The target was a chemotaxis phosphatase CheX-like domain-containing protein from Sorangium, used here with this sequence: MNSESWDRIHEELASSCVHLFRDNGVELRRLDDGTSEATPGNAVVSFIGFTGDHLRGSLTIVAPVALITRSHPLREQREIDEDMVCDWASELANQLLGRVKNRLRHLGLVIVLSTPSAAIGEHLRAREEQSEGFRRLLFAAGNDRLVVLFDALAPDGALELEEVNMPEPQPEGEVLLF

The starting design was a 78-residue minibinder: MLRIEVKIGDDRRLYISIDEDKEEMEIEQGYNDERERKPNLLGSIKDLLKSAARIIKKFLKQVDDDDDVTITVSESDD

Backbone model:
């Protein structure tokens, strides 16, 4: 039951990630957890925390600088420098968690996002604490690899989601997530 | 191990630890007694120090004219 709730959240995260990057011109393909991550050269790590009465944690994106650069809104107008890469990676983390926040609201969970941050460096990587709701997601974008780390826990113990028998979605405002 | 603590007023705190042997940086950010979990970053010491500076600079953007700011840097073997 608690494991099933975490699986639901992780699938919403994976779906949100694919859609977010597609909206920014990058098609992601989800890979199995056992797939080896290619050793990146120059990488960026962005991360954002969240809090809530029933769920809290952090979300982290680890990606090659080249992948973040080619997703950047201004990529065709100018060269994308290191500060722009970090700012965009931070915004991608913010937007990804924002999409998850919206999906969680329809499951009866409310979270508040904090301010995202980013770091950049040669072979930079992230290591997680592996809380009860931890999940690592791996994606391919051509030859590039993107990693999302979701490190979350339920402060009150077992995580419970709302019933899935909600009324039919209303126009414009309500989405049932399965 | 290099430790950096940045305090803004009485309620906001950023804590960074860099372990040179493990090439690993821990980041913790607090508001009052609440702590926010952050991933540990792994990379060269040069890149970790550069990243720490970027994170500290962003944290300090929230400083108001009346805030006291304290930055403590220490080095230890633990």
């Amino acid at each position: 039951m608690n494991s099933e709730s975490w699986d639901r959240i992780h699938e919403e995260l994976a779906s949100s990630c694919v859609h977010l990057f597609r909206d920014n011109g990058v098609e992601l393909r989800r890979l199995d957890d056992g797939t080896s991550e290619a050793t990146p050269g120059n990488a960026v790590v962005s991360f954002i925390g969240f809090t809530g009465d029933h769920l809290r944690g952090s979300l982290t994106i680890v990606a090659p600088v080249a992948l973040i650069t080619r997703s950047h809104p201004l990529r065709e107008q100018r060269e994308i420098d290191e500060d722009m890469v970090c700012d965009w990676a931070s915004e991608l983390a913010n937007q990804l968690l924002g999409r998850v926040k919206n999906r969680l609201r329809h499951l009866g969970l409310v979270i508040v996002l904090s301010t995202p941050s980013a770091a950049i460096g040669e072979h930079l990587r992230a290591r997680e604490e592996q809380s009860e709701g931890f999940r690592r997601l791996l994606f391919a974008a051509g030859n590039d690899r993107l990693v999302v780390l979701f490190d979350a826990l339920a402060p009150d113990g077992a995580l419970e989601l709302e019933e899935v028998n909600m009324p039919e979605p209303q126009p414009e405002g309500e989405v049932l997530l399965f | 191990m290099l430790r950096i603590e940045v305090k803004i007023g009485d309620d906001r705190r950023l804590y960074i630890s860099i372990d040179e042997d493990k090439e690993e940086m821990e980041i913790e950010q607090g508001y009052n007694d609440e702590r926010e979990r952050k991933p540990n970053l792994l990379g060269s010491i040069k890149d970790l120090l550069k990243s720490a500076a970027r994170i500290i600079k962003k944290f300090l953007k929230q400083v108001d004219d009346d805030d006291d700011v304290t930055i403590t840097v220490s080095e230890s073997d633990d």

The site was a face of the target's β-sheet, including V45, F47, T60 and D151, bordered by the segment from S114 to R127 and a helix bearing the acidic E82, D83 and D87. The binder's fifth strand paired with the backbone of target R125 and R127, while its helix lay along target A119 to E122. All structures and effects described here are predictions from a structural model, plausible but untested by experiment.

The first design combined D47→E and R54→L in the binder's helix. D47 had hydrogen-bonded to the backbone of target E122, and R54 had formed salt bridges with target E82 and D83 while resting against C86. The result was a far poorer predicted binder, and the starting sequence remained the working design. E47 kept the backbone bond, but L54 only grazed the target. Removing a positive charge from the acidic patch was the likelier cause.

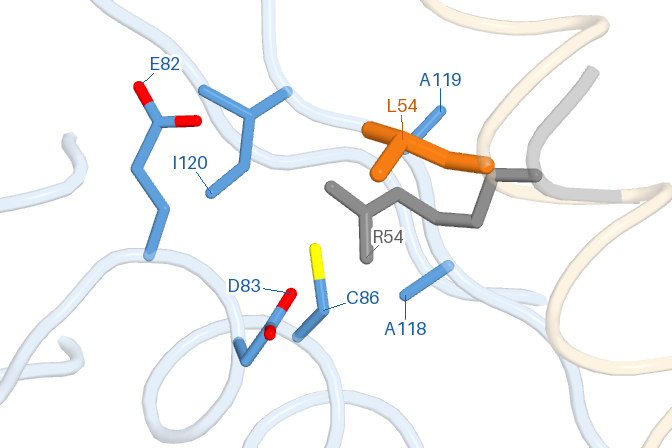
R54→L near target E82, D83 and C86, with the old side chain in gray, the new in orange and target residues in blue. In every panel, a dashed line is a polar contact in that particular model; the text follows the consensus of the predictions, so the two can differ.

E34→I, P39→L and L41→M were made together in the binder's strands. E34 had paired with target R56, P39 had lain on target F47, and L41 on target V45 and A126. The set was predicted to destabilize the complex greatly and was dropped. L39 still met F47, but the E34 salt bridge was gone, and M41 traded A126 for F47 and A119. Binder E36 and R37 also lost polar contacts, so no single change could be blamed.

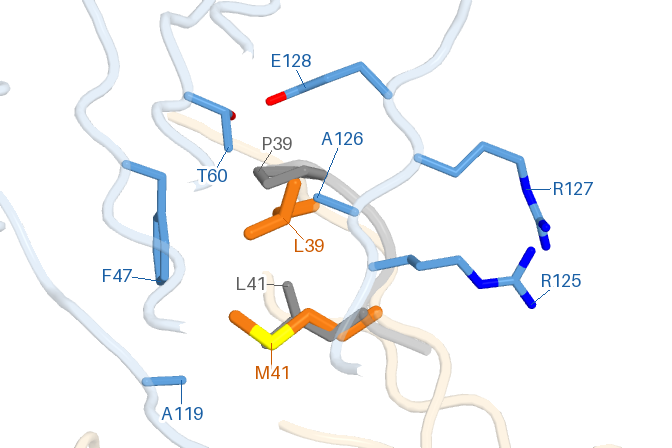
L41→M and P39→L with target F47, T60, A119 and R125 to E128.

S51→N altered a helix residue that sat against target A119. The change was computed to be favorable and entered the working design. N51 kept that contact and added a hydrogen bond to the backbone of target I120. Its longer amide side chain probably reached a backbone group that serine could not.

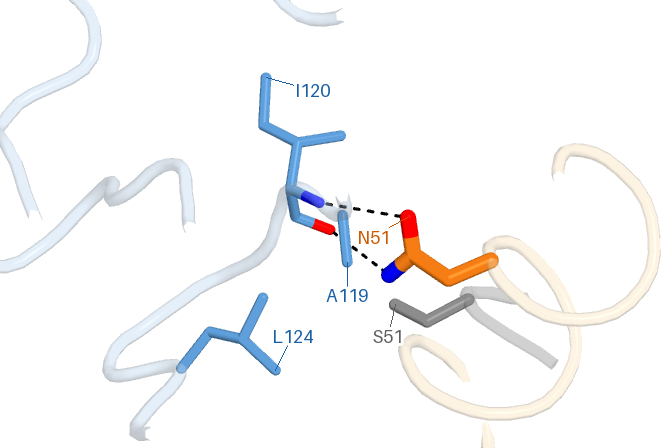
S51→N beside target A119, I120 and L124.

Further along the helix, K58→D reversed a charge then paired with target D87. Predicted affinity was essentially unchanged, and lysine stayed. D58 made no lasting contact, suggesting that this salt bridge contributed little.

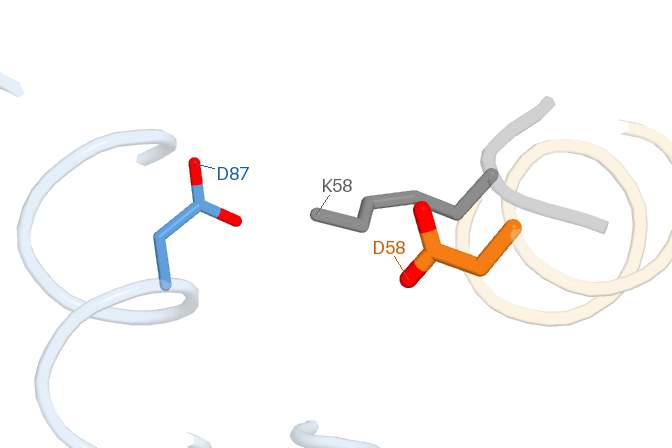
K58→D and target D87.

The next design joined K38→Y with R54→E. Binder K38, in a loop, had touched target F47 and bonded to the backbone of T115, while R54 still bridged target E82 and D83. The pair was expected to reduce affinity and was not kept. Y38 lay against target F47, I48 and S58, but E54 had no stable partner. As with leucine, losing arginine from the acidic patch probably mattered, though neither replacement was tested alone.

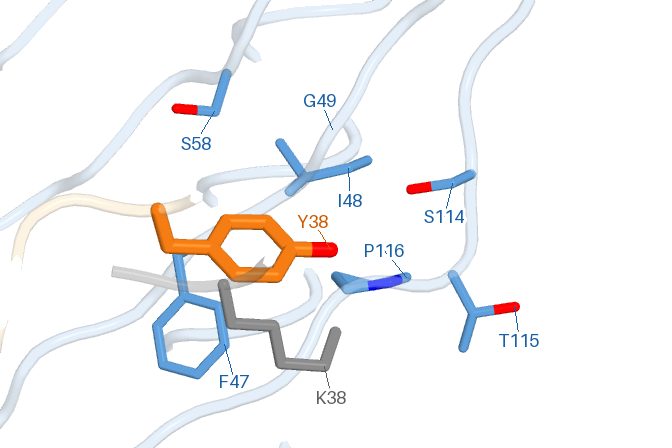
K38→Y near target F47, I48, S58 and T115.

E24→K, in the binder's third strand, replaced a glutamate paired with target R127. The change was computed to be about neutral and was left out. K24 made no consistent contact, so this salt bridge also appeared dispensable.

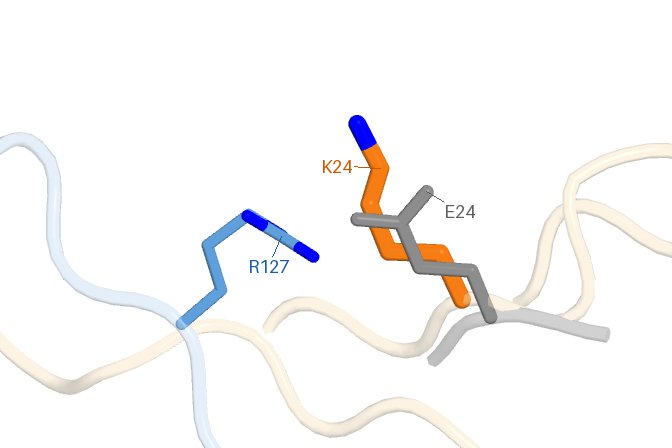
E24→K and target R127.

In E36→A and P39→K, the binder gave up a glutamate that touched target G49 and bonded to S114, and a proline lying on target F47 and T60. Together the changes were predicted to stabilize the complex, and both were adopted. A36 had no regular contact, whereas K39 stayed on F47 and hydrogen-bonded to T60. Lysine may have suited this spot by laying its hydrocarbon stem on the ring and offering a polar tip, although the two changes were not separated.

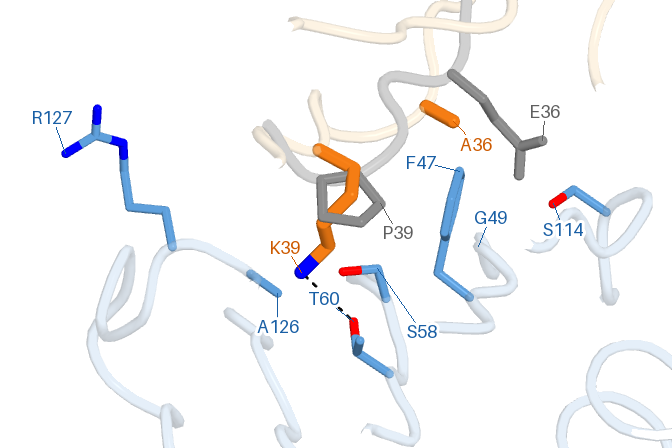
P39→K and E36→A with target F47, G49, T60 and S114.

E34→I was then revisited alongside K38→R and N40→T. Binder E34 still paired with target R56, K38 now had no lasting partner, and N40 made a backbone hydrogen bond with target R127. This better predicted binder became the working design. I34 met target F178, R38 remained free, and T40 kept the backbone bond, while binder L42 gained contact with target A126 and R127. Threonine favors β-strands and may have steadied the pairing, but the credit belonged to the set.

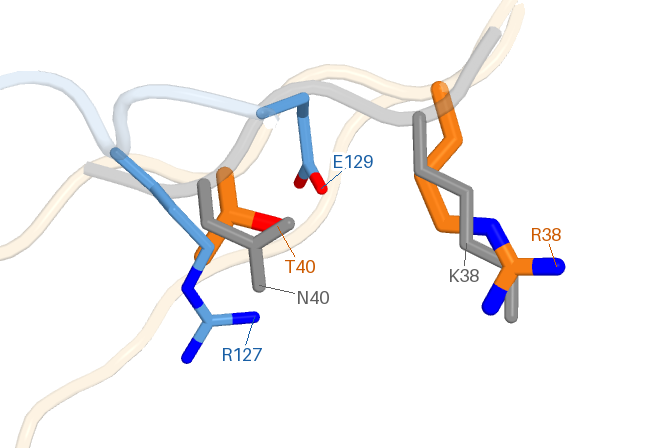
N40→T and K38→R near target R127 and E129.

R12→Y and Y31→I changed two binder strands. R12 had been clear of the target, while Y31 had rested on L177 and F178 at the target's C-terminus. The combination was computed to be unfavorable and was discarded. Y12 gained no partner, I31 touched target S114 instead, and binder I34 and A36 lost F178 as well. The weakened hold on the target's tail was one possible cause, but an effect of Y12 could not be excluded.

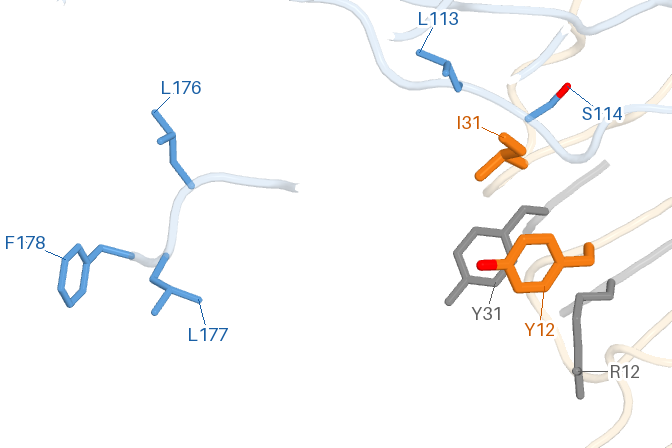
Y31→I and R12→Y with target S114, L177 and F178.

Y31→F was paired with R37→G. Binder Y31 lay on the same tail, and R37, in the loop, formed a salt bridge with target D151 but sat close to the positive target R56. These changes were expected to enhance affinity and were carried forward. F31 had no steady contact, so losing the tail did not by itself explain the previous outcome. G37 only brushed the sheet, binder K39 took over D151, and binder Q29 gained a hydrogen bond to target T115. Removing arginine plausibly relieved repulsion and made room for K39, though F31 may also have contributed.

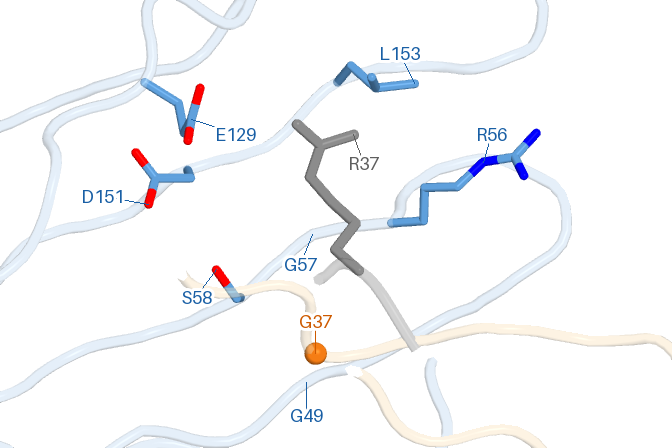
R37→G near target R56, G57, S58 and D151.

D47→E was next tested alone, where the binder's aspartate bonded to the backbone of target E122. Predicted affinity hardly moved, and aspartate was retained. E47 kept that bond and added one to the backbone of target H123, to no evident benefit. This tolerance, albeit in a later background, pointed to R54→L as the costly change in the first design.

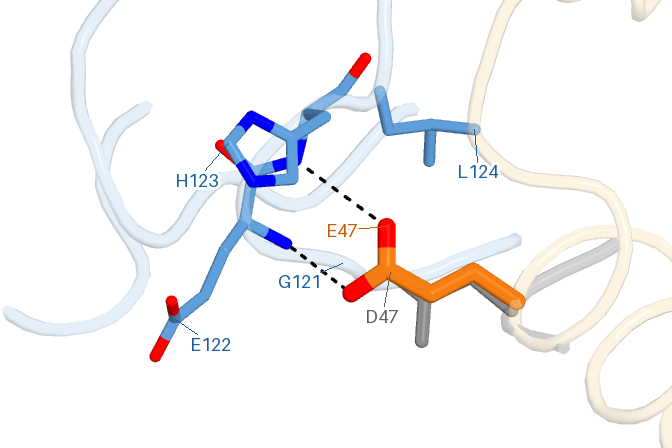
D47→E beside target G121 to L124.

K39→R and L41→F enlarged two residues of the pairing strand. Binder K39 had engaged target F47, T60, D151 and the R127 backbone, and L41 had sat on target V45 and A126. The design was a much poorer predicted binder and was set aside. R39 kept nearly all of lysine's contacts and added a bond to target S58, while F41 left A126 for F47, A119 and L124. The contacts did not clearly explain the loss, but phenylalanine, like methionine before it, may have fitted leucine's space badly.

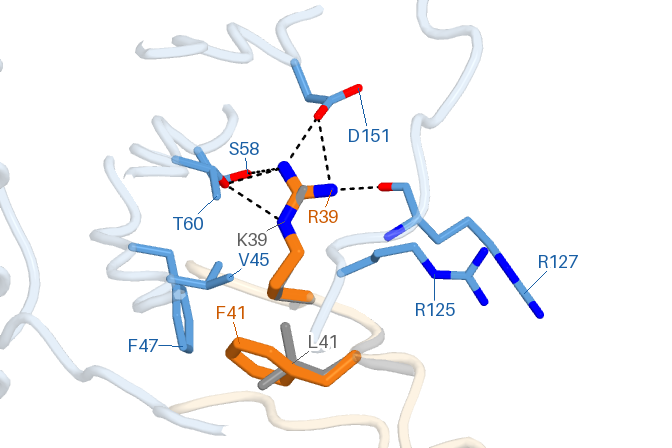
K39→R and L41→F with target V45, F47, T60, R127 and D151.

K39→A removed the same well-connected lysine, and the accompanying L48→K replaced a helix leucine that grazed target L124. A large destabilization of the complex was predicted, so neither was kept. The binder shifted position, A39 retained only target F47, and K48 found no partner. Losing lysine's polar bonds was a likely cause, although a charge at position 48 might also have disturbed the binder's own packing.

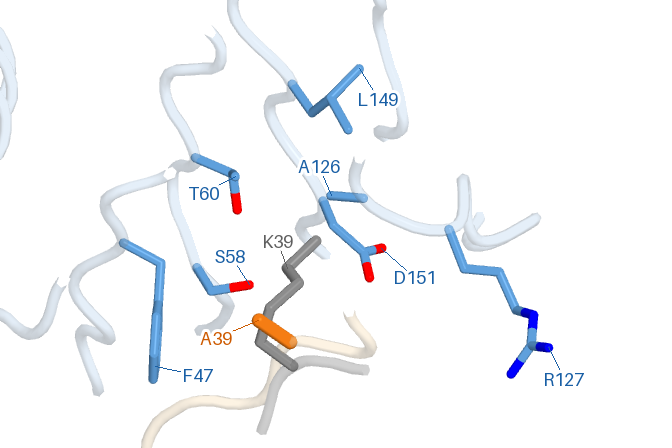
K39→A near target F47, T60, R127 and D151.

On its own, L41→K exchanged the leucine on target V45 and A126 for a charged residue. It was computed to be highly unfavorable, and leucine stayed. The model could no longer place the binder with confidence, presumably because burying a charge on this nonpolar patch was too costly.

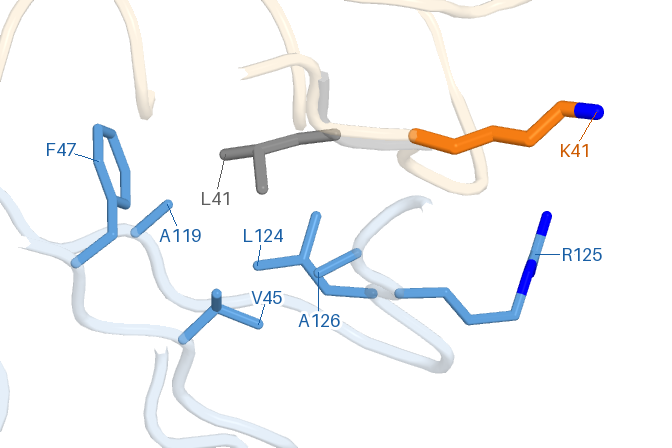
L41→K, laid onto the earlier design's pose, with target V45, F47, L124 and A126.

Q29→K and T40→Y replaced a binder glutamine hydrogen-bonded to target T115 and the threonine paired with target R127. Little change in affinity was expected, and the working design stood. K29 added bonds to target P116 and S117, and Y40 kept the backbone pairing while reaching target E129. Lost contacts from binder K39 and L42 may have offset these gains.

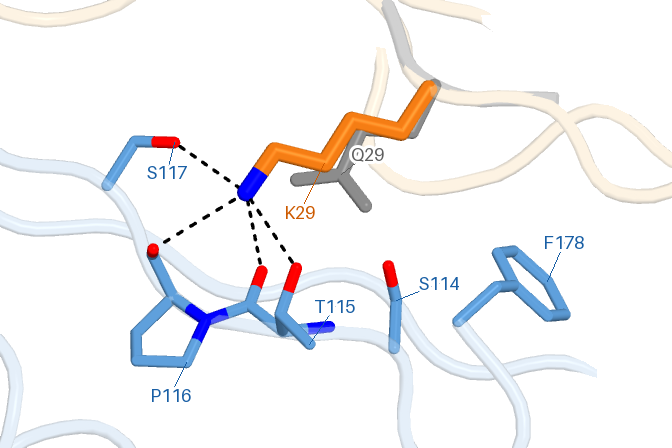
Q29→K beside target S114 to S117.

Another design combined Q29→E, G43→L and I55→W. Besides the bonds from binder Q29 to target T115, these positions had made only light contact, G43 with target L124 and I55 with target S117 and A118. The changes were expected to reduce affinity sharply and were rejected. L43 pressed on L124, and W55 on target F47, A118 and A119, but E29 lost the T115 bonds and binder L42 lost its contacts with target A126 and R127. The added bulk may have pried the pairing strand away.

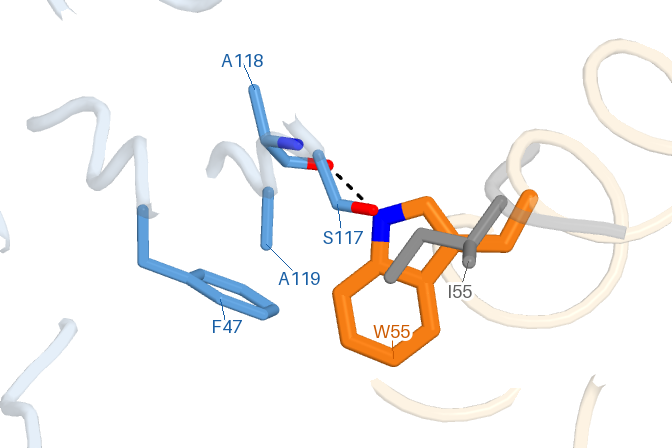
I55→W with target F47 and S117 to A119.

E24→D shortened the binder side chain paired with target R127. It was computed to make no appreciable difference, and glutamate was kept. D24 preserved the salt bridge, at a position that had already tolerated lysine.

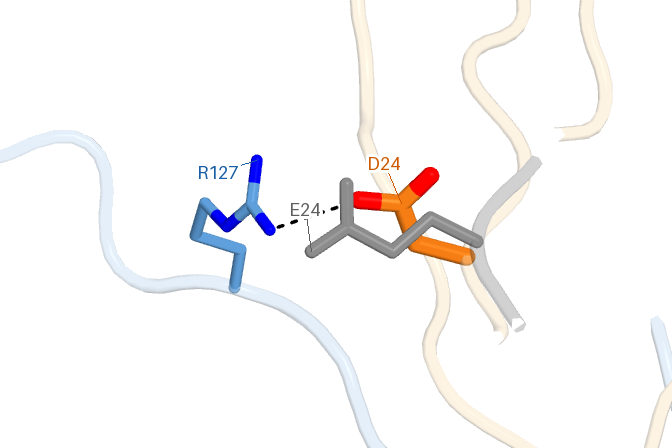
E24→D and target R127.

The best design overall carried Y31→F, E34→I, E36→A, R37→G, K38→R, P39→K, N40→T and S51→N. It was a far better predicted binder than the start, with a confidently modelled interface and this sequence: MLRIEVKIGDDRRLYISIDEDKEEMEIEQGFNDIRAGRKTLLGSIKDLLKNAARIIKKFLKQVDDDDDVTITVSESDD

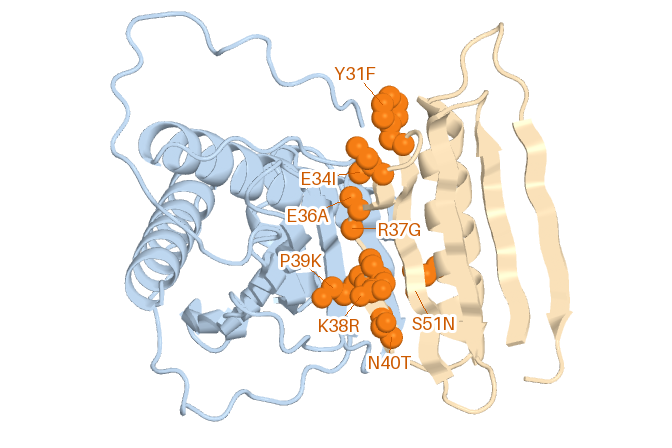
The final complex, with the target in pale blue, the binder in pale orange and side chains that differ from the start as orange spheres.

Taken together, the predictions favored a binder strand whose positions 40 and 42 paired with the backbone of target R127 and R125. They favored leucine at binder position 41, against target V45 and A126, and lysine at 39, lying over target F47 and reaching T60 and D151, with glycine nearby at 37. In the binder's helix, they favored asparagine at 51 for the backbone of target I120 and arginine at 54 for target E82 and D83. Either acidic residue served at binder position 47, and the salt bridges from 24 and 58 appeared optional.

The clearest thing to avoid was a charge at binder position 41. Designs with other hydrophobic residues there, without lysine at 39 once it was established, without the positive charge at 54, or with added bulk at 43 and 55 were also disfavored, although each carried other changes. Extra contacts alone did not reliably improve predicted affinity.